# A nanobody interface on L-rhamnose mutarotase

The target is L-rhamnose mutarotase from Rhodobacterales, an enzyme that interconverts the α and β forms of rhamnose. The site centres on the end of a helix, with strand and loop residues alongside, and the binder is a 126-residue nanobody. All the structures here are models, and the binding outcomes are predicted from them rather than measured.

Target sequence: MIRRAWAMQLKPGCEAAYKAAHDAIWPEMLALMQQSGVMRFDIFRHGLTLFAVQDRIGAPPDAPPDPVMRRWWAHMAPLMETHPDNRPIQTELDLMFRFDASTKDKPHDHSQF

Starting nanobody: QVQLQESGGGLVQPGSSLRLSCAASGFKFRFFHMHWVRQAPGKGPEWVSIIFGYGGITNYATSVKGRFSISRDNPSKTLYLQMNSLRPEDSAVYYCARSKSYYDDGDPFKYEIDYRGQGTQVTVSS

The two are predicted to dock like this:
């Protein structure tokens, strides 16, 4: 299980619209996340900054984005800061501490794929 | 509407290789996990392998790990099972199966098989 965290930036006044879009997330987007190995995905907000934490099995796919993903990016792009191709601008976050109380976890480093 | 059609089974000797195919139709193939399940005579079904729609994420039952390889071709909507170093205990009817395209609630890795094909017979005998 590989954990990744990053920050993204909303445009002013877009907080409610961002939440509403995810509350009505497309079923095909859920399927893509599941099919690409995403096991957990949380997005938190403070002010205009979004903080995403994702757990996945395996490395992220090294392939061109699915057409559904591109449509989702375009759908969300008016609400947030993006690259020219509508991908959200992402600032990677370093893991500074992790505690896991589970006795069933493997005693492995968390950088392994 | 959903159709899964297996082929490629046969009678082979121990140590042989065999490649199974499954043609899928009637659904958006790339949005589903695909599985192989097998059933030997007088036994319950045994899960063999899973492959995700993207990224080549796979897993195997311990009994076949290192000998079997699952793959898929999303453009042609085809699932494969490469079976190497076949043993008599691999003799079974092999079924192609799909599971839901996204989790419902609870465990994100949870899956539920909702369709399977009619199967193809594999017999490993000297």
């Amino acid at each position: 299980m590989i954990r990744r965290a990053w920050a993204m930036q909303l445009k002013p006044g877009c907080e409610a619209a961002y939440k509403a879009a995810h509350d009505a997330i497309w079923p095909e987007m859920l399927a893509l996340m599941q099919q690409s190995g995403v096991m957990r995905f949380d997005i938190f907000r403070h002010g205009l900054t979004l903080f995403a934490v994702q757990d996945r099995i395996g490395a992220p796919p090294d392939a061109p984005p699915d057409p559904v993903m591109r449509r989702w990016w375009a759908h969300m792009a008016p609400l947030m800061e993006t690259h020219p191709d509508n991908r959200p601008i992402q600032t990677e976050l370093d893991l500074m501490f992790r505690f896991d109380a589970s006795t069933k976890d493997k005693p492995h480093d968390h950088s392994q794929f | 509407q959903v159709q899964l059609q297996e082929s490629g089974g046969g009678l082979v000797q121990p140590g042989s290789s065999l490649r199974l195919s499954c043609a899928a139709s009637g659904f958006k193939f790339r949005f589903f996990h695909m599985h192989w399940v097998r059933q030997a005579p007088g036994k319950g079904p045994e899960w063999v392998s899973i492959i995700f729609g993207y990224g080549g994420i796979t897993n195997y039952a311990t009994s076949v790990k290192g000998r079997f390889s699952i793959s898929r071709d999303n453009p042609s909507k085809t699932l494969y099972l490469q079976m190497n170093s076949l043993r008599p205990e691999d003799s079974a009817v092999y079924y192609c199966a799909r599971s839901k395209s996204y989790y419902d609630d609870g465990d994100p890795f949870k899956y539920e098989i909702d369709y399977r094909g009619q199967g193809t017979q594999v017999t490993v005998s000297s």

Numbering runs sequentially along each chain and follows no antibody scheme. At the start, CDR1 lies along the target helix from Glu28 to Gln35, CDR2 wraps around its end, and CDR3 reaches the target's Gln34, Met39 and Ile57. Each variant is made from, and compared with, the best design so far, called the working design.

## CDR1 and its neighbours along the helix

F31Y adds a hydroxyl to Phe31, a CDR1 residue that rests against the target's Glu28, Ala31 and Leu32. The variant is predicted to bind far more weakly and is set aside. It has no reliable placement on the target, so we can only infer that the longer, more polar ring fits this largely nonpolar patch poorly.

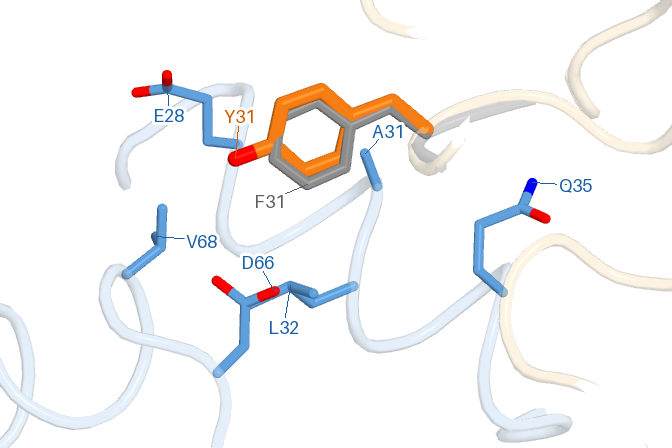
F31Y overlaid on the earlier pose near target Glu28, Ala31 and Leu32, with the old side chain gray, the new one orange and target residues blue. These views use one predicted model apiece and draw its polar contacts as dashes; some don't hold up in repeat predictions, and the text doesn't count them.

R30E, K100S and S101K come together. In CDR1, Arg30 forms a salt bridge with the target's Asp66; in CDR3, Lys100 has no stable contact and Ser101 grazes the target's Ala31, Gln34 and Gln35. Predicted binding is much worse, and no dependable complex emerges. Repulsion between the binder's Glu30 and the target's Asp66 is plausible, as is crowding by the new lysine, but the effects cannot be separated.

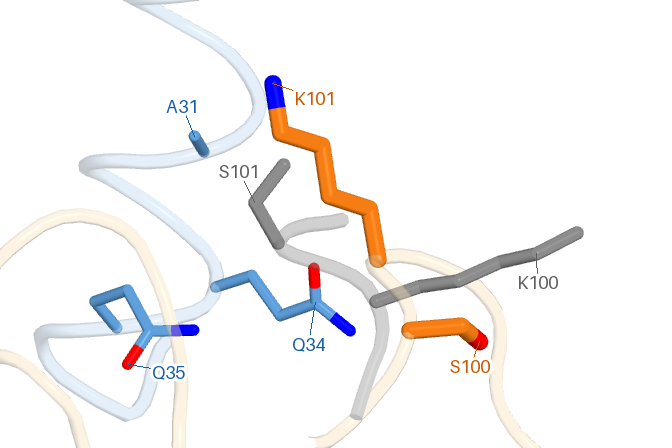
S101K and K100S overlaid on the earlier pose, beside target Ala31, Gln34 and Gln35.

F31L puts a branched aliphatic side chain where the phenyl ring meets the target's Glu28, Ala31 and Leu32. It is predicted to bind about as well, and Phe31 stays. The nanobody shifts: leucine keeps the target's Glu28 and Ala31 but loses Leu32, while the binder's Arg30 gains packing against target Asp66. Nonpolar character may matter more here than aromaticity.

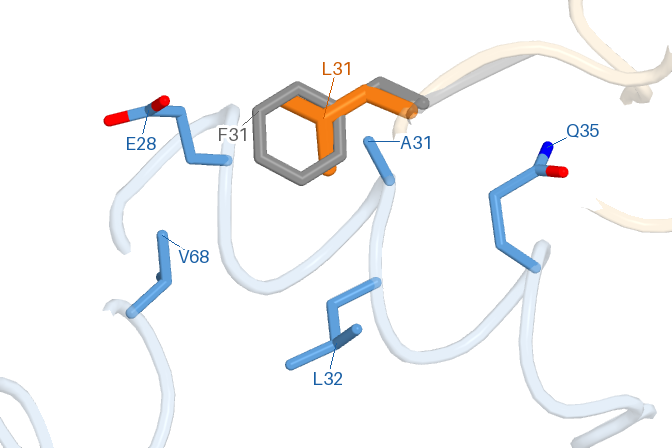
F31L against target Glu28, Ala31 and Leu32.

H33F replaces a CDR1 histidine that lies against the target's Gln34 and Gln35 and makes hydrogen bonds to Gln35, including through backbone. This variant is predicted to bind far more tightly and becomes the working design. Phe33 touches both glutamines but makes none of those hydrogen bonds. A phenyl ring may be cheaper to bury than an imidazole in this setting, though the contacts alone do not explain the gain.

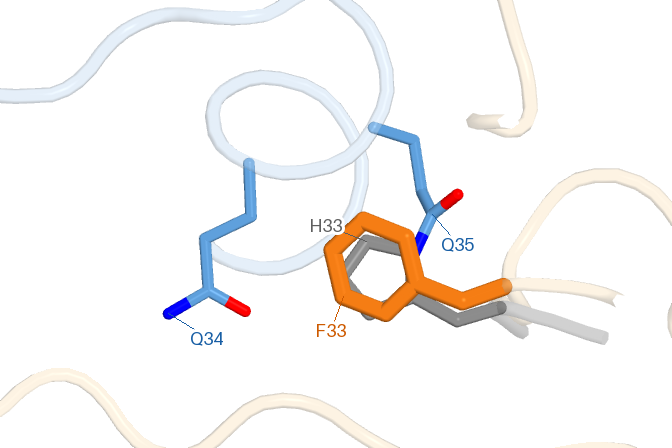
H33F beside target Gln34 and Gln35.

## CDR1 and CDR2 around the target's Gln35

The next variant spans the CDRs with R30N, F52Y and F109W. Arg30 leans on and pairs with the target's Asp66, Phe52 in CDR2 covers the target's Gln35 and Gly37, and Phe109 in CDR3 currently has no stable partner. The combination is predicted to bind much worse. In a shifted pose, Asn30 only brushes target Gln35 and Asp66, Tyr52 keeps the old contacts, and Trp109 finds none. The lost salt bridge is a reasonable suspect, but the larger rings could also contribute.

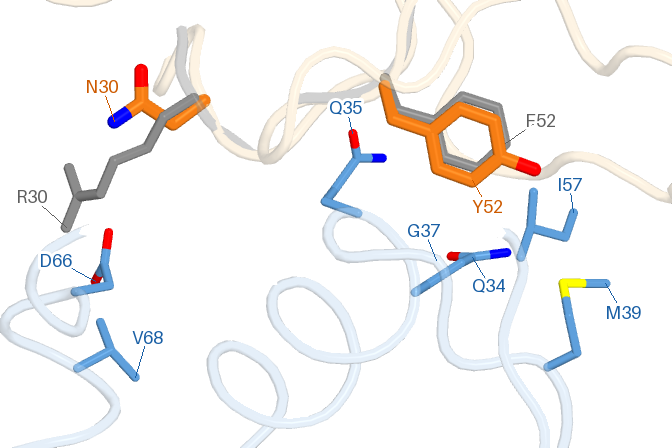
F52Y and R30N with target Gln35, Gly37 and Asp66.

K28T shortens and neutralizes Lys28, the CDR1 residue that forms a salt bridge with the target's Glu28. Predicted binding is essentially unchanged, and the lysine is retained. The pose moves and Thr28 makes no lasting contact. The bridge probably adds little, as is common when water can solvate both charges.

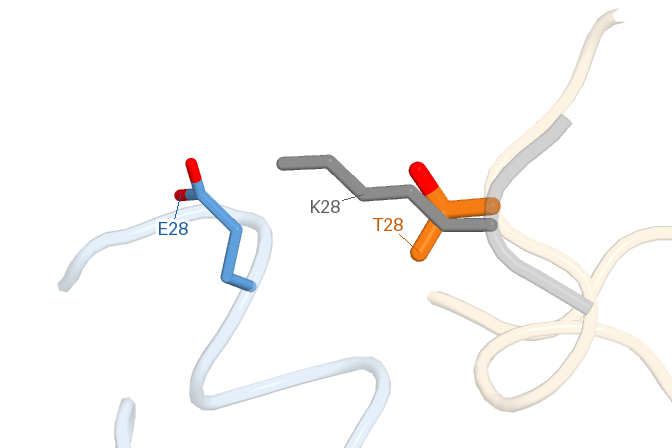
K28T opposite target Glu28.

Y54D changes a CDR2 tyrosine that sits against the target's Leu32, Gln35 and Ser36. Tyr54 also makes a backbone-to-backbone hydrogen bond with target Gln35 and a hydrogen bond to target Asp66. With aspartate, the nanobody is predicted to bind far more weakly and cannot be placed with confidence. The likely costs are the loss of a broad packing surface and the arrival of a negative charge near the target's Asp66.

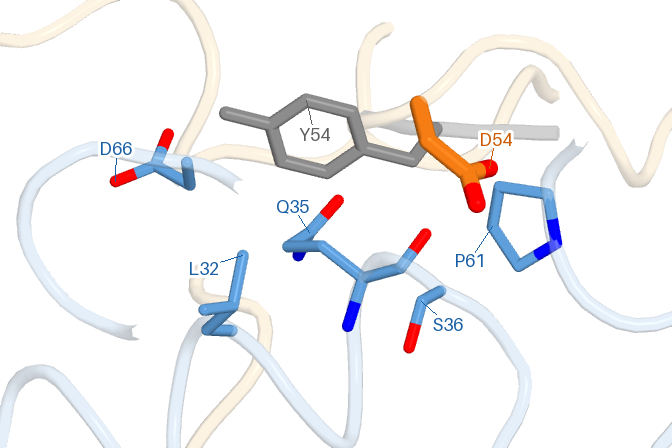
Y54D overlaid on the earlier pose, among target Leu32, Gln35, Ser36 and Asp66.

F31H exchanges the phenyl ring on the target's Glu28, Ala31 and Leu32 for an imidazole. Much weaker binding is predicted, so Phe31 remains. His31 still touches target Glu28 and Ala31 and makes a backbone hydrogen bond to Gln35, but the pose shifts, the Leu32 contact goes, and the binder's Lys28 loses its salt bridge. Leucine also gave up target Leu32, without penalty, so polarity is the likelier problem, consistent with the tyrosine result.

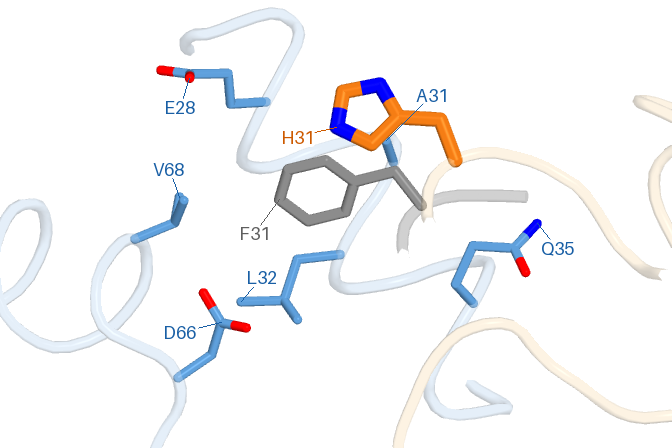
F31H with target Glu28, Ala31, Leu32 and Gln35.

## CDR3 and binder position 33

P108E alters a CDR3 proline that has no persistent target contact in the working design. The variant is predicted to bind better and is carried forward, with Phe33 still in place. The binder's Glu108 now lies against His108 near the target's C-terminus. That contact may help, or the loop may benefit from losing proline's backbone constraint.

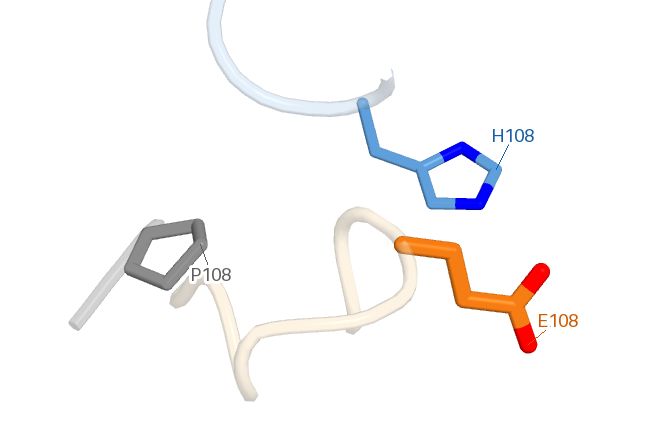
P108E beside target His108, with the old binder overlaid on the new pose.

D104G, G106F and D107I remove negative charge from CDR3 and add hydrophobic bulk. Asp104 has no regular partner, while Gly106 and Asp107 just graze the target's Lys106 and His108, respectively. The result is predicted to bind far worse. Phe106 reaches the target's Gln34, but Gly104 and Ile107 hold nothing, and the nanobody shifts. Phe31 loses a backbone hydrogen bond to target Gln35, Phe52 leaves target Ile57, and Tyr54 loses a hydrogen bond to the backbone of target Ala63. Together the mutations seem to unsettle the other loops.

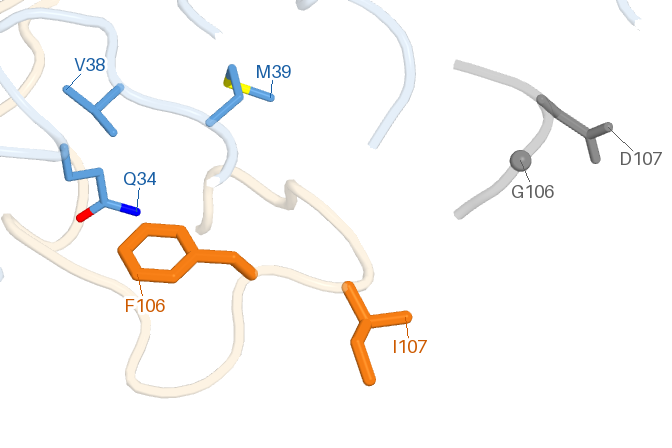
G106F and D107I near target Gln34, Val38 and Met39, with the old binder overlaid on the new pose.

Another variant combines F32M, F33H and F109V. In CDR1, Phe32 skims the target's Gln35 and Phe33 rests on its Gln34 and Gln35; Phe109 now lies on the target's Met39 and Ile57. It is predicted to bind about equally well and is not adopted. Met32 and Val109 keep their predecessors' contacts, and His33 regains hydrogen bonds to target Gln35 while losing the Gln34 packing. The binder's Ile57 also meets target Ser36, and Ser101 gains a backbone hydrogen bond to target Gln34. Gains and losses may be cancelling.

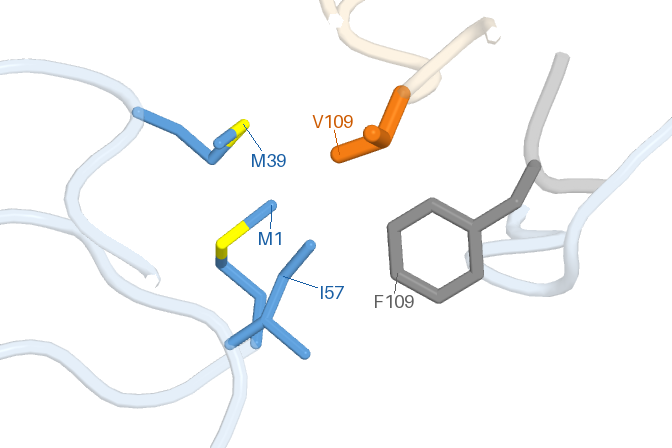
F109V near target Met1, Met39 and Ile57, with the old binder overlaid on the new pose.

F33H alone restores histidine where phenylalanine covers the target's Gln34 and Gln35. This variant is predicted to bind more weakly, so Phe33 stays. His33 packs against and hydrogen-bonds to target Gln35, Ser101 gains its backbone bond to target Gln34, and Asp107 forms a salt bridge with target Arg40. The extra polar contacts apparently fail to repay the lost packing or the cost of shedding water, in agreement with H33F.

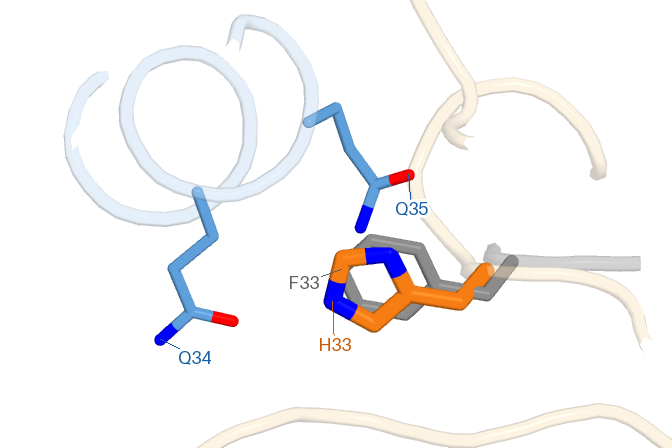
F33H next to target Gln34 and Gln35.

F109V alone trims the side chain lying on the target's Met39 and Ile57. Predicted binding hardly changes, and the working design stands. Valine reaches both residues, while the binder's Tyr54, Ile57 and Tyr102 gain contacts with the target's Pro64, Ser36 and Gln34, respectively. A small hydrophobic group appears sufficient here.

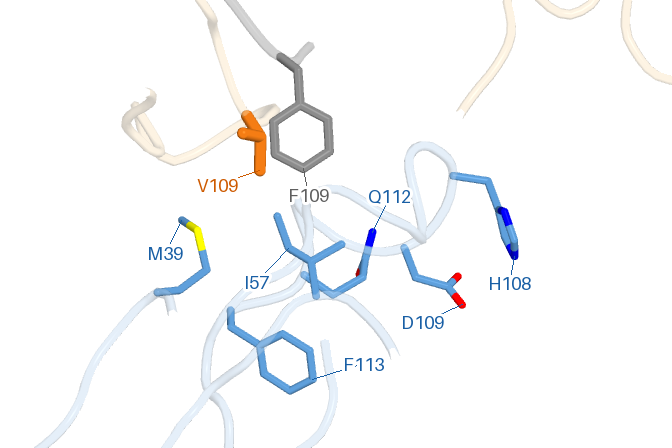
F109V with target Met39 and Ile57 and the target's C-terminal His108 and Phe113.

F33H and F109V are next joined by Y103L. Phe33 starts on the target's Gln34 and Gln35, Phe109 on its Met39 and Ile57, and Tyr103 in CDR3 has no settled contact. The variant is predicted to bind more tightly, and all three mutations enter the working design.

In a shifted pose, Leu103 nestles against the target's Met1, Met39 and Arg40, and Val109 against its Met1, Met39 and Ile57. His33 hydrogen-bonds to target Gln35 while packing against both glutamines. Ser101 gains a backbone bond to target Gln34 and touches Met39, and Asp107 pairs with target Arg40. Aliphatic side chains suit a methionine-rich surface, and neither F33H nor F109V helped alone, so leucine plausibly contributes. Y103L is not isolated, however, and the credit belongs to the combination.

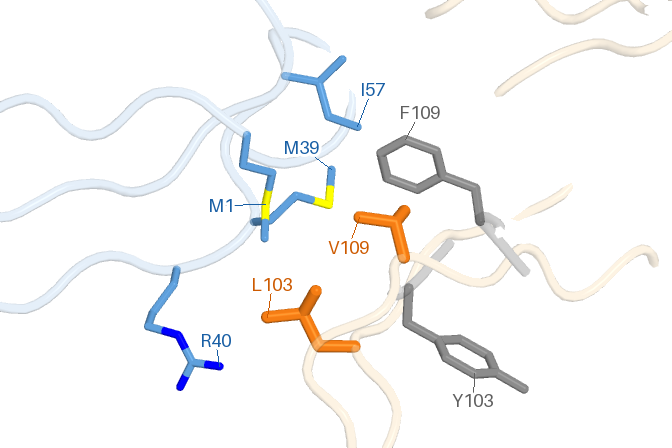
F109V and Y103L against target Met1, Met39, Arg40 and Ile57, with the old binder overlaid on the new pose.

## The rim and centre of the interface

K28Y puts an aromatic ring in place of the lysine paired with the target's Glu28. The nanobody is predicted to bind much as before, and Lys28 is kept. Tyr28 finds no stable partner, which suggests, as threonine did, that this salt bridge is dispensable.

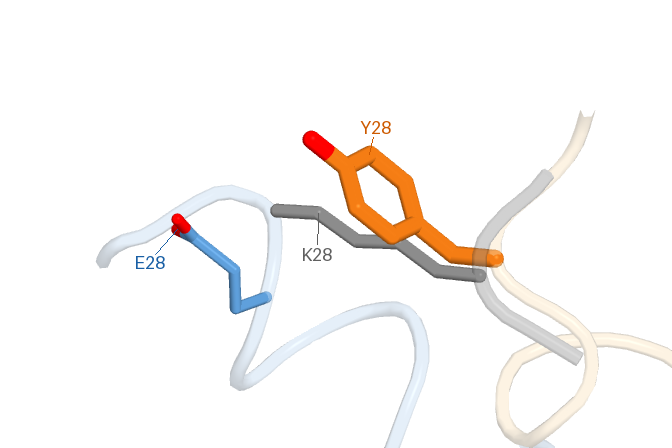
K28Y opposite target Glu28.

F32Y, Y54F and V109P are made together. Phe32 lightly touches the target's Gln35, and Val109 sits on its Met1, Met39 and Ile57. Tyr54 now contacts the target's Gln35, Ser36, Pro61, Ala63 and Met69, with hydrogen bonds to the backbone of Gln35, Ala63 and Pro64. The variant is predicted to bind much more weakly.

Phe54 keeps the backbone bond to target Gln35 and lies on Leu32, Gln35 and Ser36, but loses the bonds to the target loop. Tyr32 remains marginal, Pro109 loses target Ile57, and Ser101 leaves target Met39. New contacts appear between the binder's framework Val37 and Pro45 and target Phe113, and between the Ile57 residues of the two chains. The missing hydroxyl at position 54 is a plausible cost, though either other mutation could matter too.

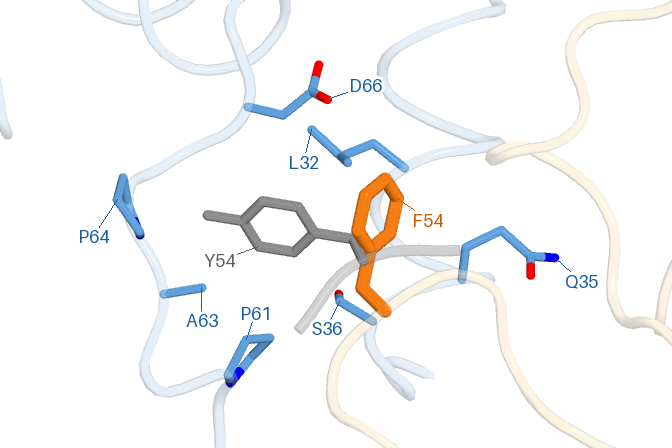
Y54F among target Leu32, Gln35, Ser36, Ala63 and Pro64.

F32Y also appears with G106R and D107I. Phe32 grazes the target's Gln35, Gly106 has no consistent contact, and Asp107 makes the salt bridge to target Arg40. Predicted binding is far worse, with no trustworthy pose to inspect. Removing an acid and adding arginine near a basic part of the target may be unfavorable, but no single mutation can be blamed.

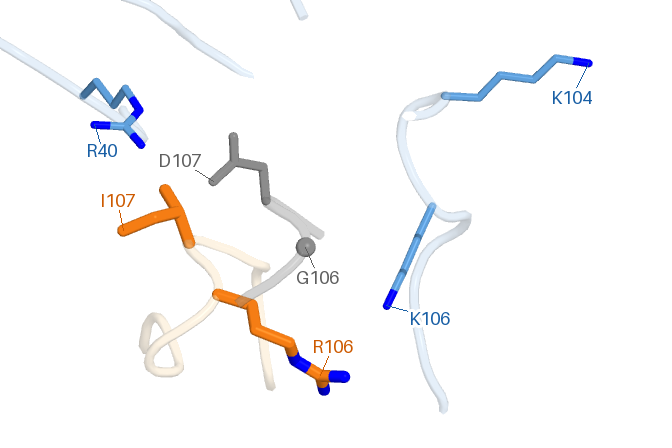
D107I and G106R near target Arg40, Lys104 and Lys106.

R30Y, F31L and Y54L change CDR1 and CDR2 at once. Arg30 pairs with target Asp66, Phe31 covers the target's Glu28, Ala31 and Leu32 with a backbone bond to Gln35, and Tyr54 spans the target's helix end and the loop around Ala63. This variant is predicted to bind far more weakly and is dropped. In the displaced pose, Tyr30 and Leu31 make only glancing contact, and Leu54 reaches just the target's Gln35 and Ser36. The two chains' Ile57 residues meet, but Lys28 loses its salt bridge, His33 its backbone bond to target Gln35, and Phe52 its packing there. Since F31L was tolerated earlier, the damage probably involves the other mutations or their combination with it.

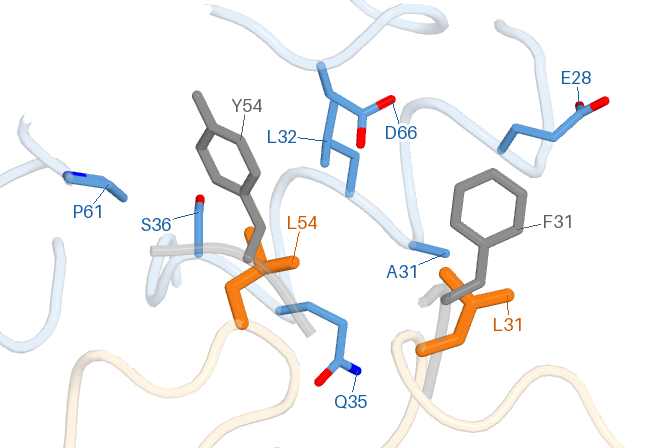
Y54L and F31L with target Ala31, Leu32, Gln35 and Ser36.

## The whole interface

The best design overall is the variant made with F33H, Y103L and F109V, which also inherits P108E. Position 33 is back to histidine, so it differs from the start only by Y103L, P108E and F109V, all in CDR3. It is predicted to bind far more tightly than the start, and its interface is modelled with confidence.

Final nanobody: QVQLQESGGGLVQPGSSLRLSCAASGFKFRFFHMHWVRQAPGKGPEWVSIIFGYGGITNYATSVKGRFSISRDNPSKTLYLQMNSLRPEDSAVYYCARSKSYLDDGDEVKYEIDYRGQGTQVTVSS

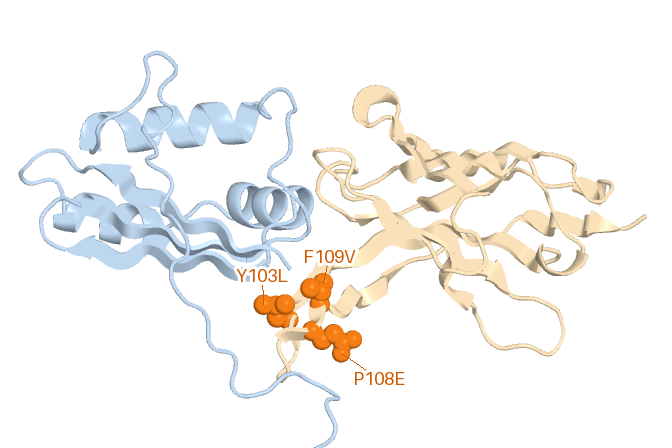
The final complex, with the target pale blue, the binder pale orange and the side chains that differ from the start as orange spheres.

The predictions favor a binder that surrounds the target's Gln35 with CDR1 and CDR2, using the ring of Phe52 and backbone hydrogen bonds at positions 31, 33, 53 and 54. Binder position 31 should be nonpolar, with phenylalanine or, in the starting context, leucine. Position 54 does best as tyrosine, which can pack against the helix end while hydrogen-bonding to the adjacent loop. Position 33 depends on its surroundings: phenylalanine wins the direct comparisons, yet histidine serves in the best combination.

In CDR3, the favored arrangement sets Leu103 and Val109 against the target's Met1 and Met39, with Ser101 bonding to target Gln34. Glutamate is preferred to proline at binder position 108, although it has no clear contact in the final complex. The binder's Arg30 and Asp107 are worth keeping opposite the target's Asp66 and Arg40, with the caveat that they were only changed alongside other residues, whereas Lys28 can vary. The predictions argue against polar rings at binder position 31, aspartate at 54, and combinations that strip acidic residues from CDR3 while adding bulk at 106.